How does a nanobody hold on to a surface where greasy side chains sit right beside charged ones? This site on a MoaD/ThiS family protein from Candidatus Hadarchaeia mixes leucines and aromatic rings with arginines, so a binder has to cover nonpolar patches without stranding the polar groups between them. Every structure and outcome here is a computed prediction, with no affinity measurement behind it.

The target sequence is: MVKIEARYLLMFYRYTNKWKEMIELGKERPTVRDFIEELRKRYGQKIIDALIDPKTGDVRYEPDLAEGKKAVRILLNGRMIWWLKGLDTELKDGDVIQLFG

The starting nanobody is: QVQLQESGGGLEQPGGSLRLSCATSGVSSSRYLLGWYRQAPGKQRELVATFFPGYPPVYADFVEGRFTISRDNAKNTVYLQMNGLRPEDTAVYYCHAFNIFRVKSDDGDYWGQGTQVTVSS

Computed backbone of the complex, before any changes:
């Protein structure tokens, strides 16, 4: 059981109506992808559509002006997951993950 | 060292306007999420507006288009323009800065001392 602190910054506050919460992930070695799936369960597809570009299956690192989608940043312990393993980055107990967009 | 000082609060009539100011020091625009929160007596502190350069500002639903957050980089000052004031806007308003790159769960948010806004009923 991995417990993380999720922080919902800028537009992500609007999807969750809170700026942070503790989330438990039951998977033995959860990744950021597993965290994203937990968000789908809690908040529905709309938060996923804001986070993930369906064409690439990856975070919307660049804006999509045709769809009105903003650039997204996901930080794990203050570091952008782009510089780690992206959505496949492993999460540890006590990690802080921030959605920024 | 981050320092935040609010000003501009006061007593207003319903429908009136106020502009809150937050003088900042030690706040790099590329690292800090800036915002305004408010706290009415007996209630939890709640987000009013938040801002980061290069992104649209985000407002709480109760704002309903009446407030605007902005920053004057030359003066290192964050503003909250409050129009169409209502009695339920009565609260202490706090300036908030958060370094998005700090990692520990016990990281201090930076808060000003607050400025009282009172809207007569």
């Amino acid at each position: 059981m991995v417990k993380i602190e999720a922080r919902y910054l800028l537009m992500f506050y609007r999807y969750t109506n809170k700026w942070k919460e503790m989330i438990e992930l039951g998977k033995e070695r959860p990744t950021v992808r597993d965290f994203i799936e937990e968000l789908r369960k809690r908040y529905g597809q709309k938060i996923i559509d804001a986070l993930i570009d369906p064409k690439t299956g990856d975070v919307r690192y660049e804006p999509d002006l045709a769809e009105g989608k903003k650039a997204v940043r996901i930080l794990l312990n203050g570091r952008m997951i782009w510089w780690l393993k992206g959505l496949d980055t492993e999460l540890k107990d006590g990690d802080v993950i921030q959605l920024f967009g | 060292q981050v320092q935040l000082q609010e000003s501009g609060g006061g007593l207003e009539q319903p429908g009136g306007s106020l502009r809150l100011s937050c003088a900042t020091s030690g706040v790099s625009s590329s690292r800090y999420l800036l915002g305004w929160y408010r706290q009415a007596p007996g209630k939890q502190r709640e987000l009013v507006a938040t801002f980061f350069p290069g992104y649209p500002p985000v407002y709480a639903d109760f704002v309903e288009g009446r407030f605007t957050i902005s920053r004057d980089n030359a003066k290192n000052t964050v503003y909250l323009q409050m129009n169409g004031l209502r009695p339920e806007d009565t609260a202490v308003y706090y300036c908030h800065a958060f370094n998005i790159f700090r990692v520990k769960s016990d990281d201090g948010d930076y808060w000003g001392q607050g400025t009282q806004v009172t809207v007569s009923s």

Numbering runs sequentially along each chain and follows no antibody scheme. Substitutions are always in the nanobody, and each variant is built on, and compared with, the best design so far.

## Variant 1: two glycines

With P56G/S105G, the modelled interaction gets much weaker. Pro56 in CDR2 originally rests against the target's Lys70, while Ser105 in CDR3 only grazes its Glu5 and Arg7. The variant has no reliable pose. Glycine may loosen both loops, but the two effects cannot be separated.

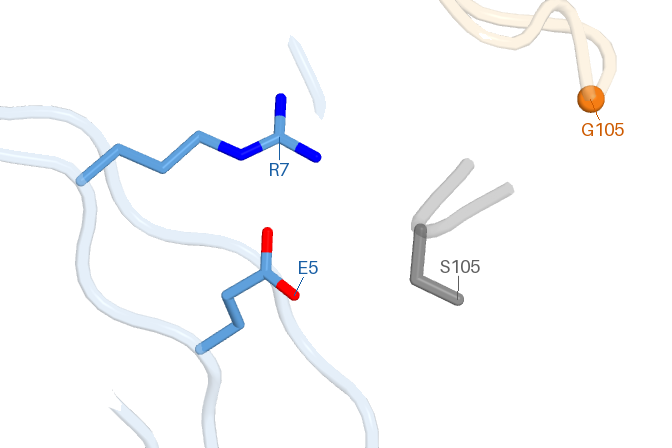
S105G overlaid on the earlier pose near target Glu5 and Arg7, with the old side chain gray, the new one orange and target residues blue. Throughout, dashed lines are the polar contacts of just the one model drawn; the text counts only contacts that most of the models share.

## Variant 2: asparagine at 58

V58N is predicted to be strongly deleterious. Val58 in CDR2 packs against the target's Leu10 and Arg14, and with asparagine the complex cannot be placed with confidence. A polar amide is probably a poor substitute for two methyl groups beside a leucine.

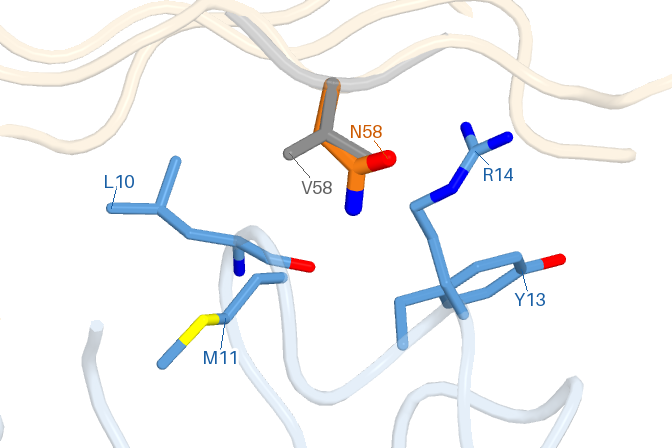
V58N overlaid on the earlier pose, with target Leu10, Met11, Tyr13 and Arg14.

## Variant 3: edits in two loops

Y55T/I100V/V103L weakens the modelled interaction and leaves the pose uncertain. Tyr55 in CDR2 starts out covering the target's Leu10, Phe100 and Gly101, a span too wide for threonine. In CDR3, Ile100 meets target Gln98 and Phe100, and Val103 skims target Asn77 and Val96. Any of the three substitutions could contribute.

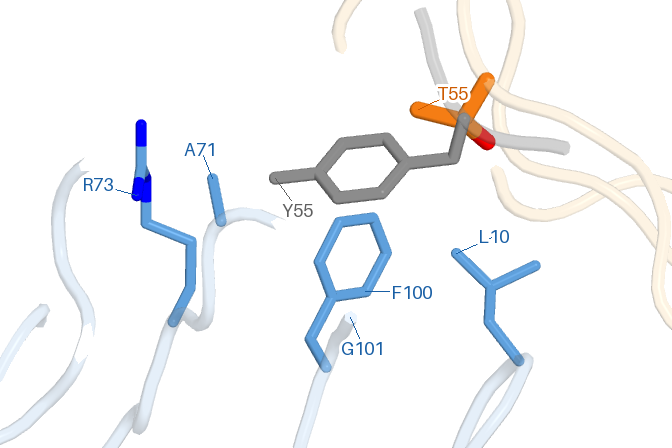
Y55T overlaid on the earlier pose, with target Leu10, Ala71, Arg73, Phe100 and Gly101.

## Variant 4: positions 58, 59 and 103

For V58N/Y59H/V103I, the prediction is a large loss, with no dependable pose. Tyr59 in CDR2 hydrogen-bonds to the target's Arg14 through its backbone, which histidine could also do, and the binder's Val103 is peripheral. V58N is strongly deleterious in the model on its own, so it may suffice to explain the result.

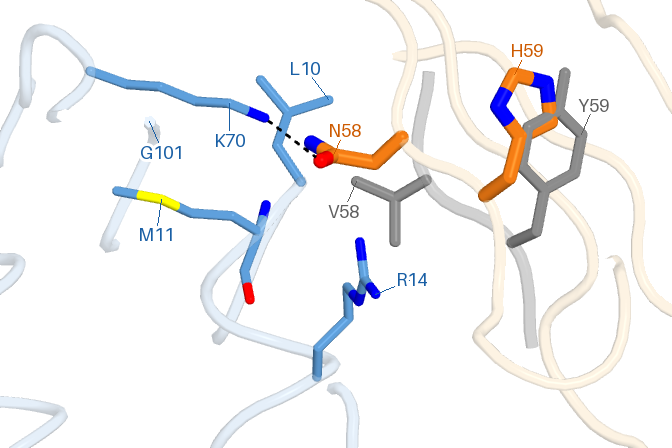
V58N and Y59H with target Leu10, Met11, Arg14, Lys70 and Gly101.

## Variant 5: a hydroxyl added, a ring removed

The modelled interaction gets weaker with F52Y/F101L. Phe52 in CDR2 normally lies against the target's Leu10 and Phe100, and Phe101 in CDR3 against its Leu75. Tyrosine keeps the first ring, while leucine gives up the second. With no trustworthy pose, neither can be singled out.

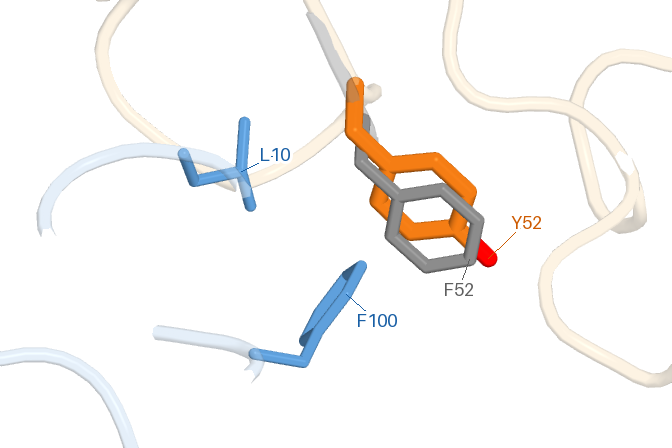
F52Y with target Leu10 and Phe100.

## Variant 6: leucine at 55

Y55L causes a steep drop in predicted binding, and the pose becomes unclear. Leucine is hydrophobic, but lacks the reach and flat face with which the binder's tyrosine covers target Leu10, Phe100 and Gly101. This position appears to need a broad ring.

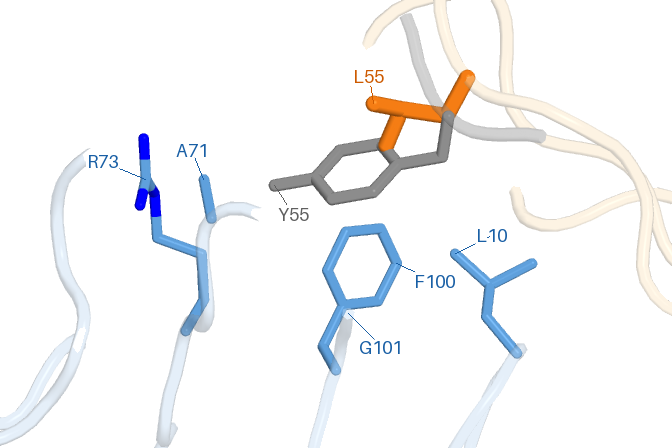
Y55L overlaid on the earlier pose, with target Leu10, Ala71, Arg73, Phe100 and Gly101.

## Variant 7: one carbon fewer

I100V alone is predicted to be deleterious. The binder keeps its backbone hydrogen bond to target Gln98, but the shorter side chain packs against target Leu9 instead of Phe100. Isoleucine's extra carbon seems to be what reaches that ring.

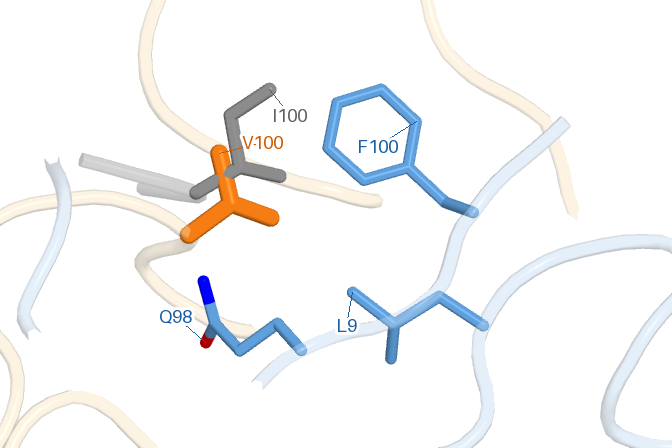
I100V with target Leu9, Gln98 and Phe100.

## Variant 8: two leucines

F52L/F101L also weakens the modelled interaction, and no clear pose emerges. It removes the binder's rings from target Leu10 and Phe100 on one side and Leu75 on the other. Both variants containing F101L lose ground, which casts suspicion on that substitution without isolating it.

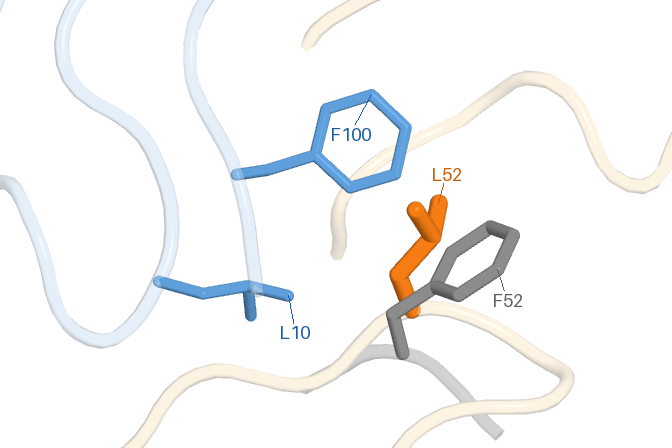
F52L with target Leu10 and Phe100.

## Variant 9: threonine at 98

F98T is predicted to be neutral and is not kept. The binder's Phe98, in CDR3, packs against target Arg7, Leu9 and Gln98, whereas threonine makes a hydrogen bond to Arg7. The polar contact may offset the lost packing, suggesting that a ring is optional here.

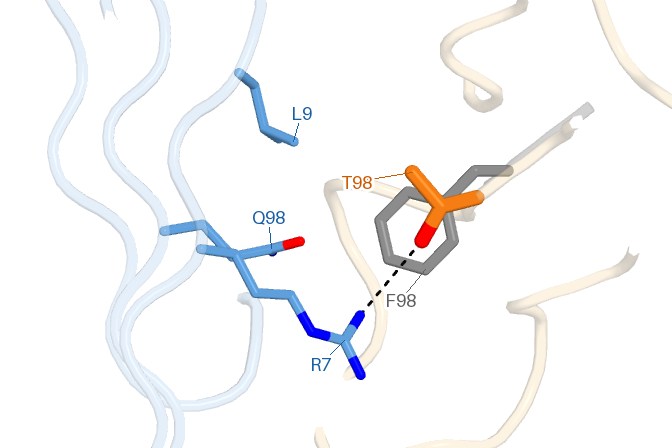
F98T with target Arg7, Leu9 and Gln98.

## Variant 10: alanine, arginine and glycine

Predicted binding falls with Y59A/F101R/D109G, and the placement is unreliable. Alanine strips the ring from the binder residue whose backbone meets target Arg14, while glycine replaces a CDR3 aspartate that hardly reaches target Trp19. Arginine brings a charge to the spot facing target Leu75, a plausible but unproven cause.

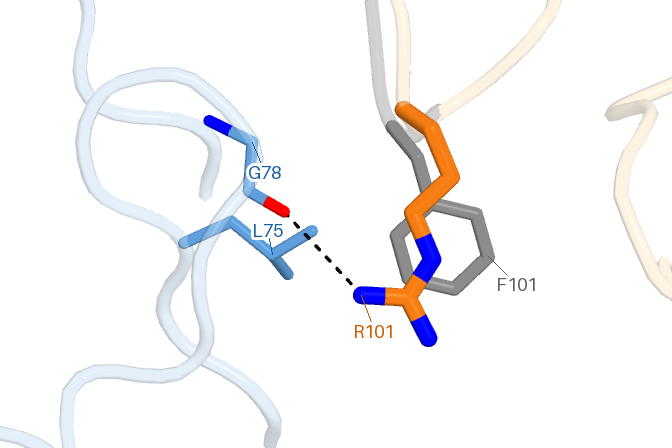
F101R with target Leu75 and Gly78.

## Variant 11: different aromatics

Y59F/F101W leaves the modelled interaction essentially unchanged, so the starting design stays. The binder's Phe59 retains the backbone hydrogen bond to target Arg14, which needs no side-chain hydroxyl. Its Trp101 still covers target Leu75 and extends to Met80, though the pair brings no net benefit.

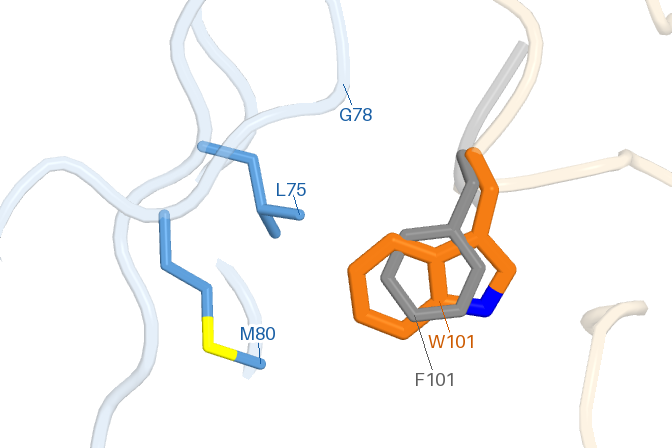
F101W with target Leu75, Gly78 and Met80.

## Variant 12: serine in CDR1

L33S makes the modelled interaction far weaker, with no convincing pose. The binder's Leu33 sits against target Leu9 and Leu10, a good match of nonpolar side chains. Small, polar serine probably leaves a gap over both.

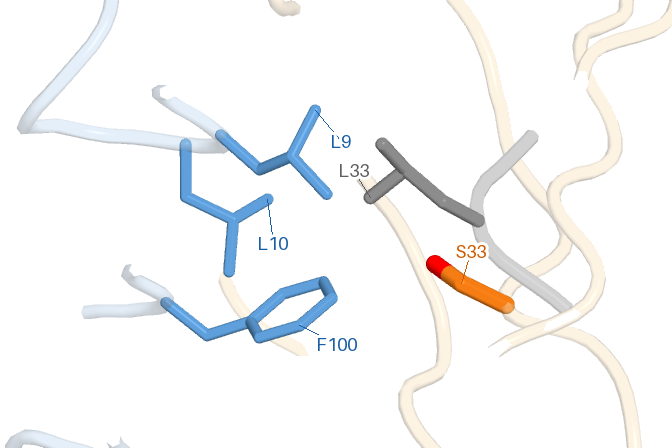
L33S with target Leu9, Leu10 and Phe100.

## Variant 13: a longer acid

D109E is predicted to be beneficial and becomes the best design so far. Glutamate keeps the charge and adds one methylene, yet like aspartate it only brushes target Trp19. Elsewhere in CDR3, Val103 now packs against target Val96. The loop may settle differently, but the contacts at position 109 do not explain the gain.

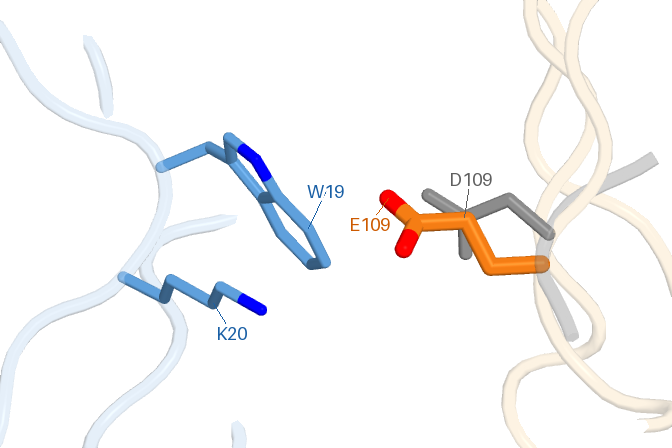
D109E with target Trp19 and Lys20.

## Variant 14: larger residues in CDR2

Adding P56F/Y59R to the D109E design makes the modelled interaction much weaker and the pose doubtful. Phenylalanine replaces the rigid proline that touches target Lys70. Arginine puts a positive charge on the residue whose backbone binds target Arg14. Altered loop shape and charge repulsion are both possible causes.

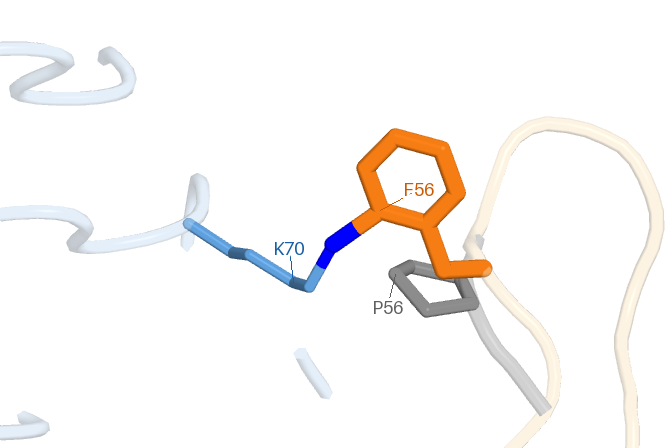
P56F with target Lys70.

## Variant 15: positions 54 and 100

G54Y/I100T is predicted to be strongly deleterious, and the complex has no settled arrangement. Gly54 in CDR2 barely reaches target Lys70, and a bulky replacement may strain the loop. Threonine is shorter and more polar than the isoleucine facing target Phe100. That fits the earlier loss with valine, though either substitution could be responsible.

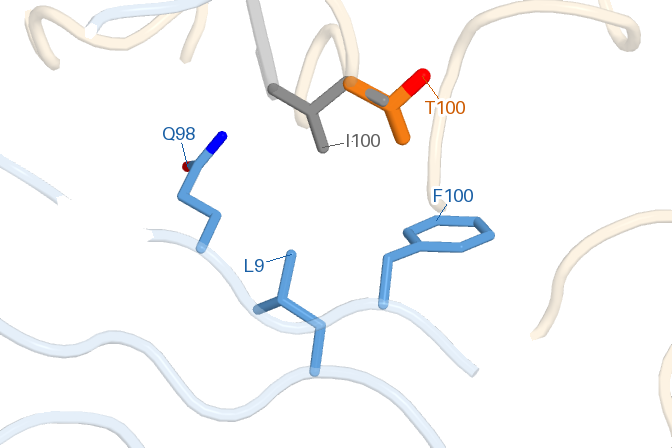
I100T with target Leu9, Gln98 and Phe100.

## Variant 16: three hydrophobic positions

With F52Y/Y55W/F98L, the modelled interaction gets stronger, and all three substitutions are carried forward. The binder's Tyr52 covers target Leu10 and Phe100 just as phenylalanine does. In the D109E design, Tyr55 also touches target Lys70 and hydrogen-bonds to the backbone of target Ala71. Trp55 gives up those two contacts, keeps Leu10, Phe100 and Gly101, and adds packing against Ala71 and Arg73.

At binder position 98, leucine trades target Arg7 and Gln98 for the less polar Leu9 and Trp19. The binder's His96 also gains Trp19, while its Pro56 leaves target Lys70. Broader nonpolar coverage is a reasonable explanation, but no one substitution can take the credit.

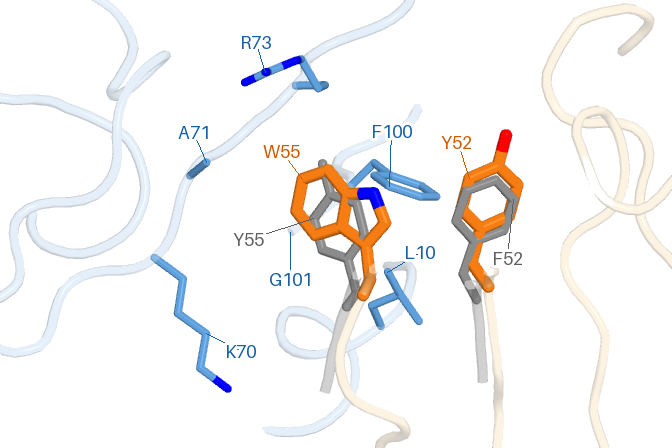
Y55W and F52Y with target Leu10, Lys70, Ala71, Arg73, Phe100 and Gly101.

## Variant 17: leucine at 109

E109L weakens the modelled interaction. In the best design so far, Glu109 packs against target Trp19, and leucine does too. However, the binder's framework Tyr37 and CDR3 His96 both lose contact with that ring. Glutamate may support the arrangement around Trp19 in a way that a greasier residue does not.

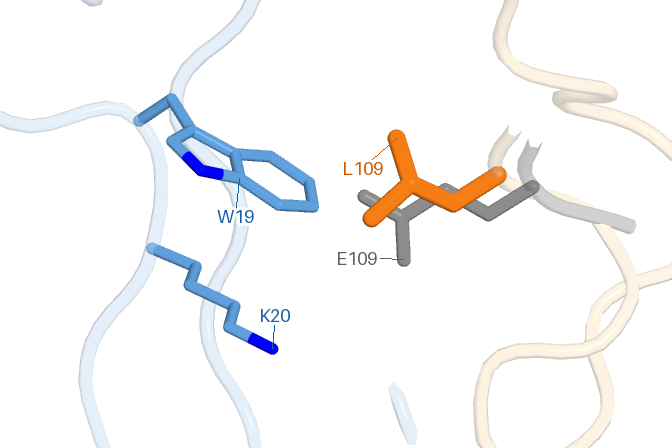
E109L with target Trp19 and Lys20.

## Variant 18: two substitutions in CDR1

S29L/R31T is predicted to be beneficial, and both substitutions are kept. Neither position makes lasting contact with the target, before or after. The new contacts appear in CDR3, where Ile100 reaches target Leu75 and Lys104 packs against target Val96. The effect is presumably indirect, and the contacts do not reveal how it arises.

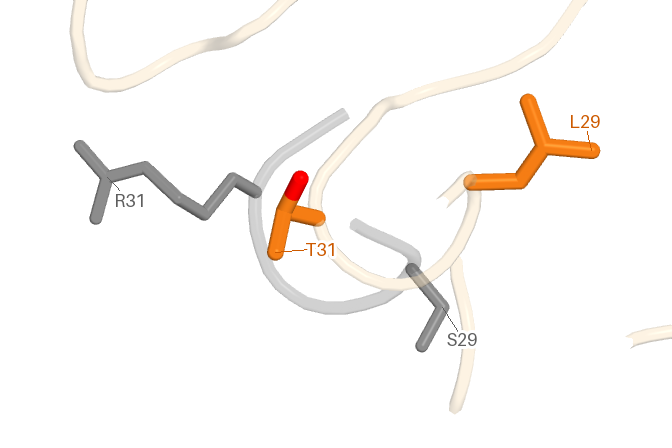
S29L and R31T, with no target residue close enough to be drawn.

## What this target wants from a binder

The best design overall carries S29L/R31T/F52Y/Y55W/F98L/D109E. Its predicted binding is far stronger than that of the starting nanobody, and its interface is modelled with confidence.

The final sequence is: QVQLQESGGGLEQPGGSLRLSCATSGVSLSTYLLGWYRQAPGKQRELVATFYPGWPPVYADFVEGRFTISRDNAKNTVYLQMNGLRPEDTAVYYCHALNIFRVKSDDGEYWGQGTQVTVSS

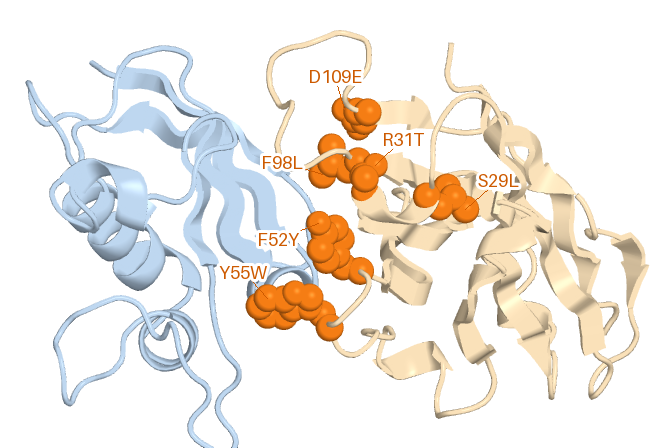
The final complex, with the target pale blue, the binder pale orange and side chains that differ from the start as orange spheres.

Above all, the predictions favor nonpolar cover for the target's Leu9, Leu10 and Phe100. On the binder, that means leucine at 33, valine at 58, an aromatic at 52 and a broad ring at 55. Isoleucine at 100 reaches target Phe100 and Leu75 while its backbone bonds to Gln98, and phenylalanine or tryptophan at 101 suits Leu75. Binder position 98 is more forgiving.

Two other target residues anchor the modelled interface. Arg14 takes a salt bridge from the binder's Asp61 and a backbone hydrogen bond from its Tyr59. Trp19 is surrounded by the binder's Tyr37, His96, Leu98, Glu109 and Trp111, with glutamate favored at 109 over both aspartate and leucine.

The predictions argue against small or polar replacements at binder positions 33 and 58, losing the ring at 55, and shortening 100. Replacing Gly54, Pro56 or the aromatic at 101 also looks risky, though those losses all come from combined substitutions. Extra hydrophobicity is no guarantee of a gain: the favored designs put it where it fits the target's nonpolar surface and keep the polar anchors intact.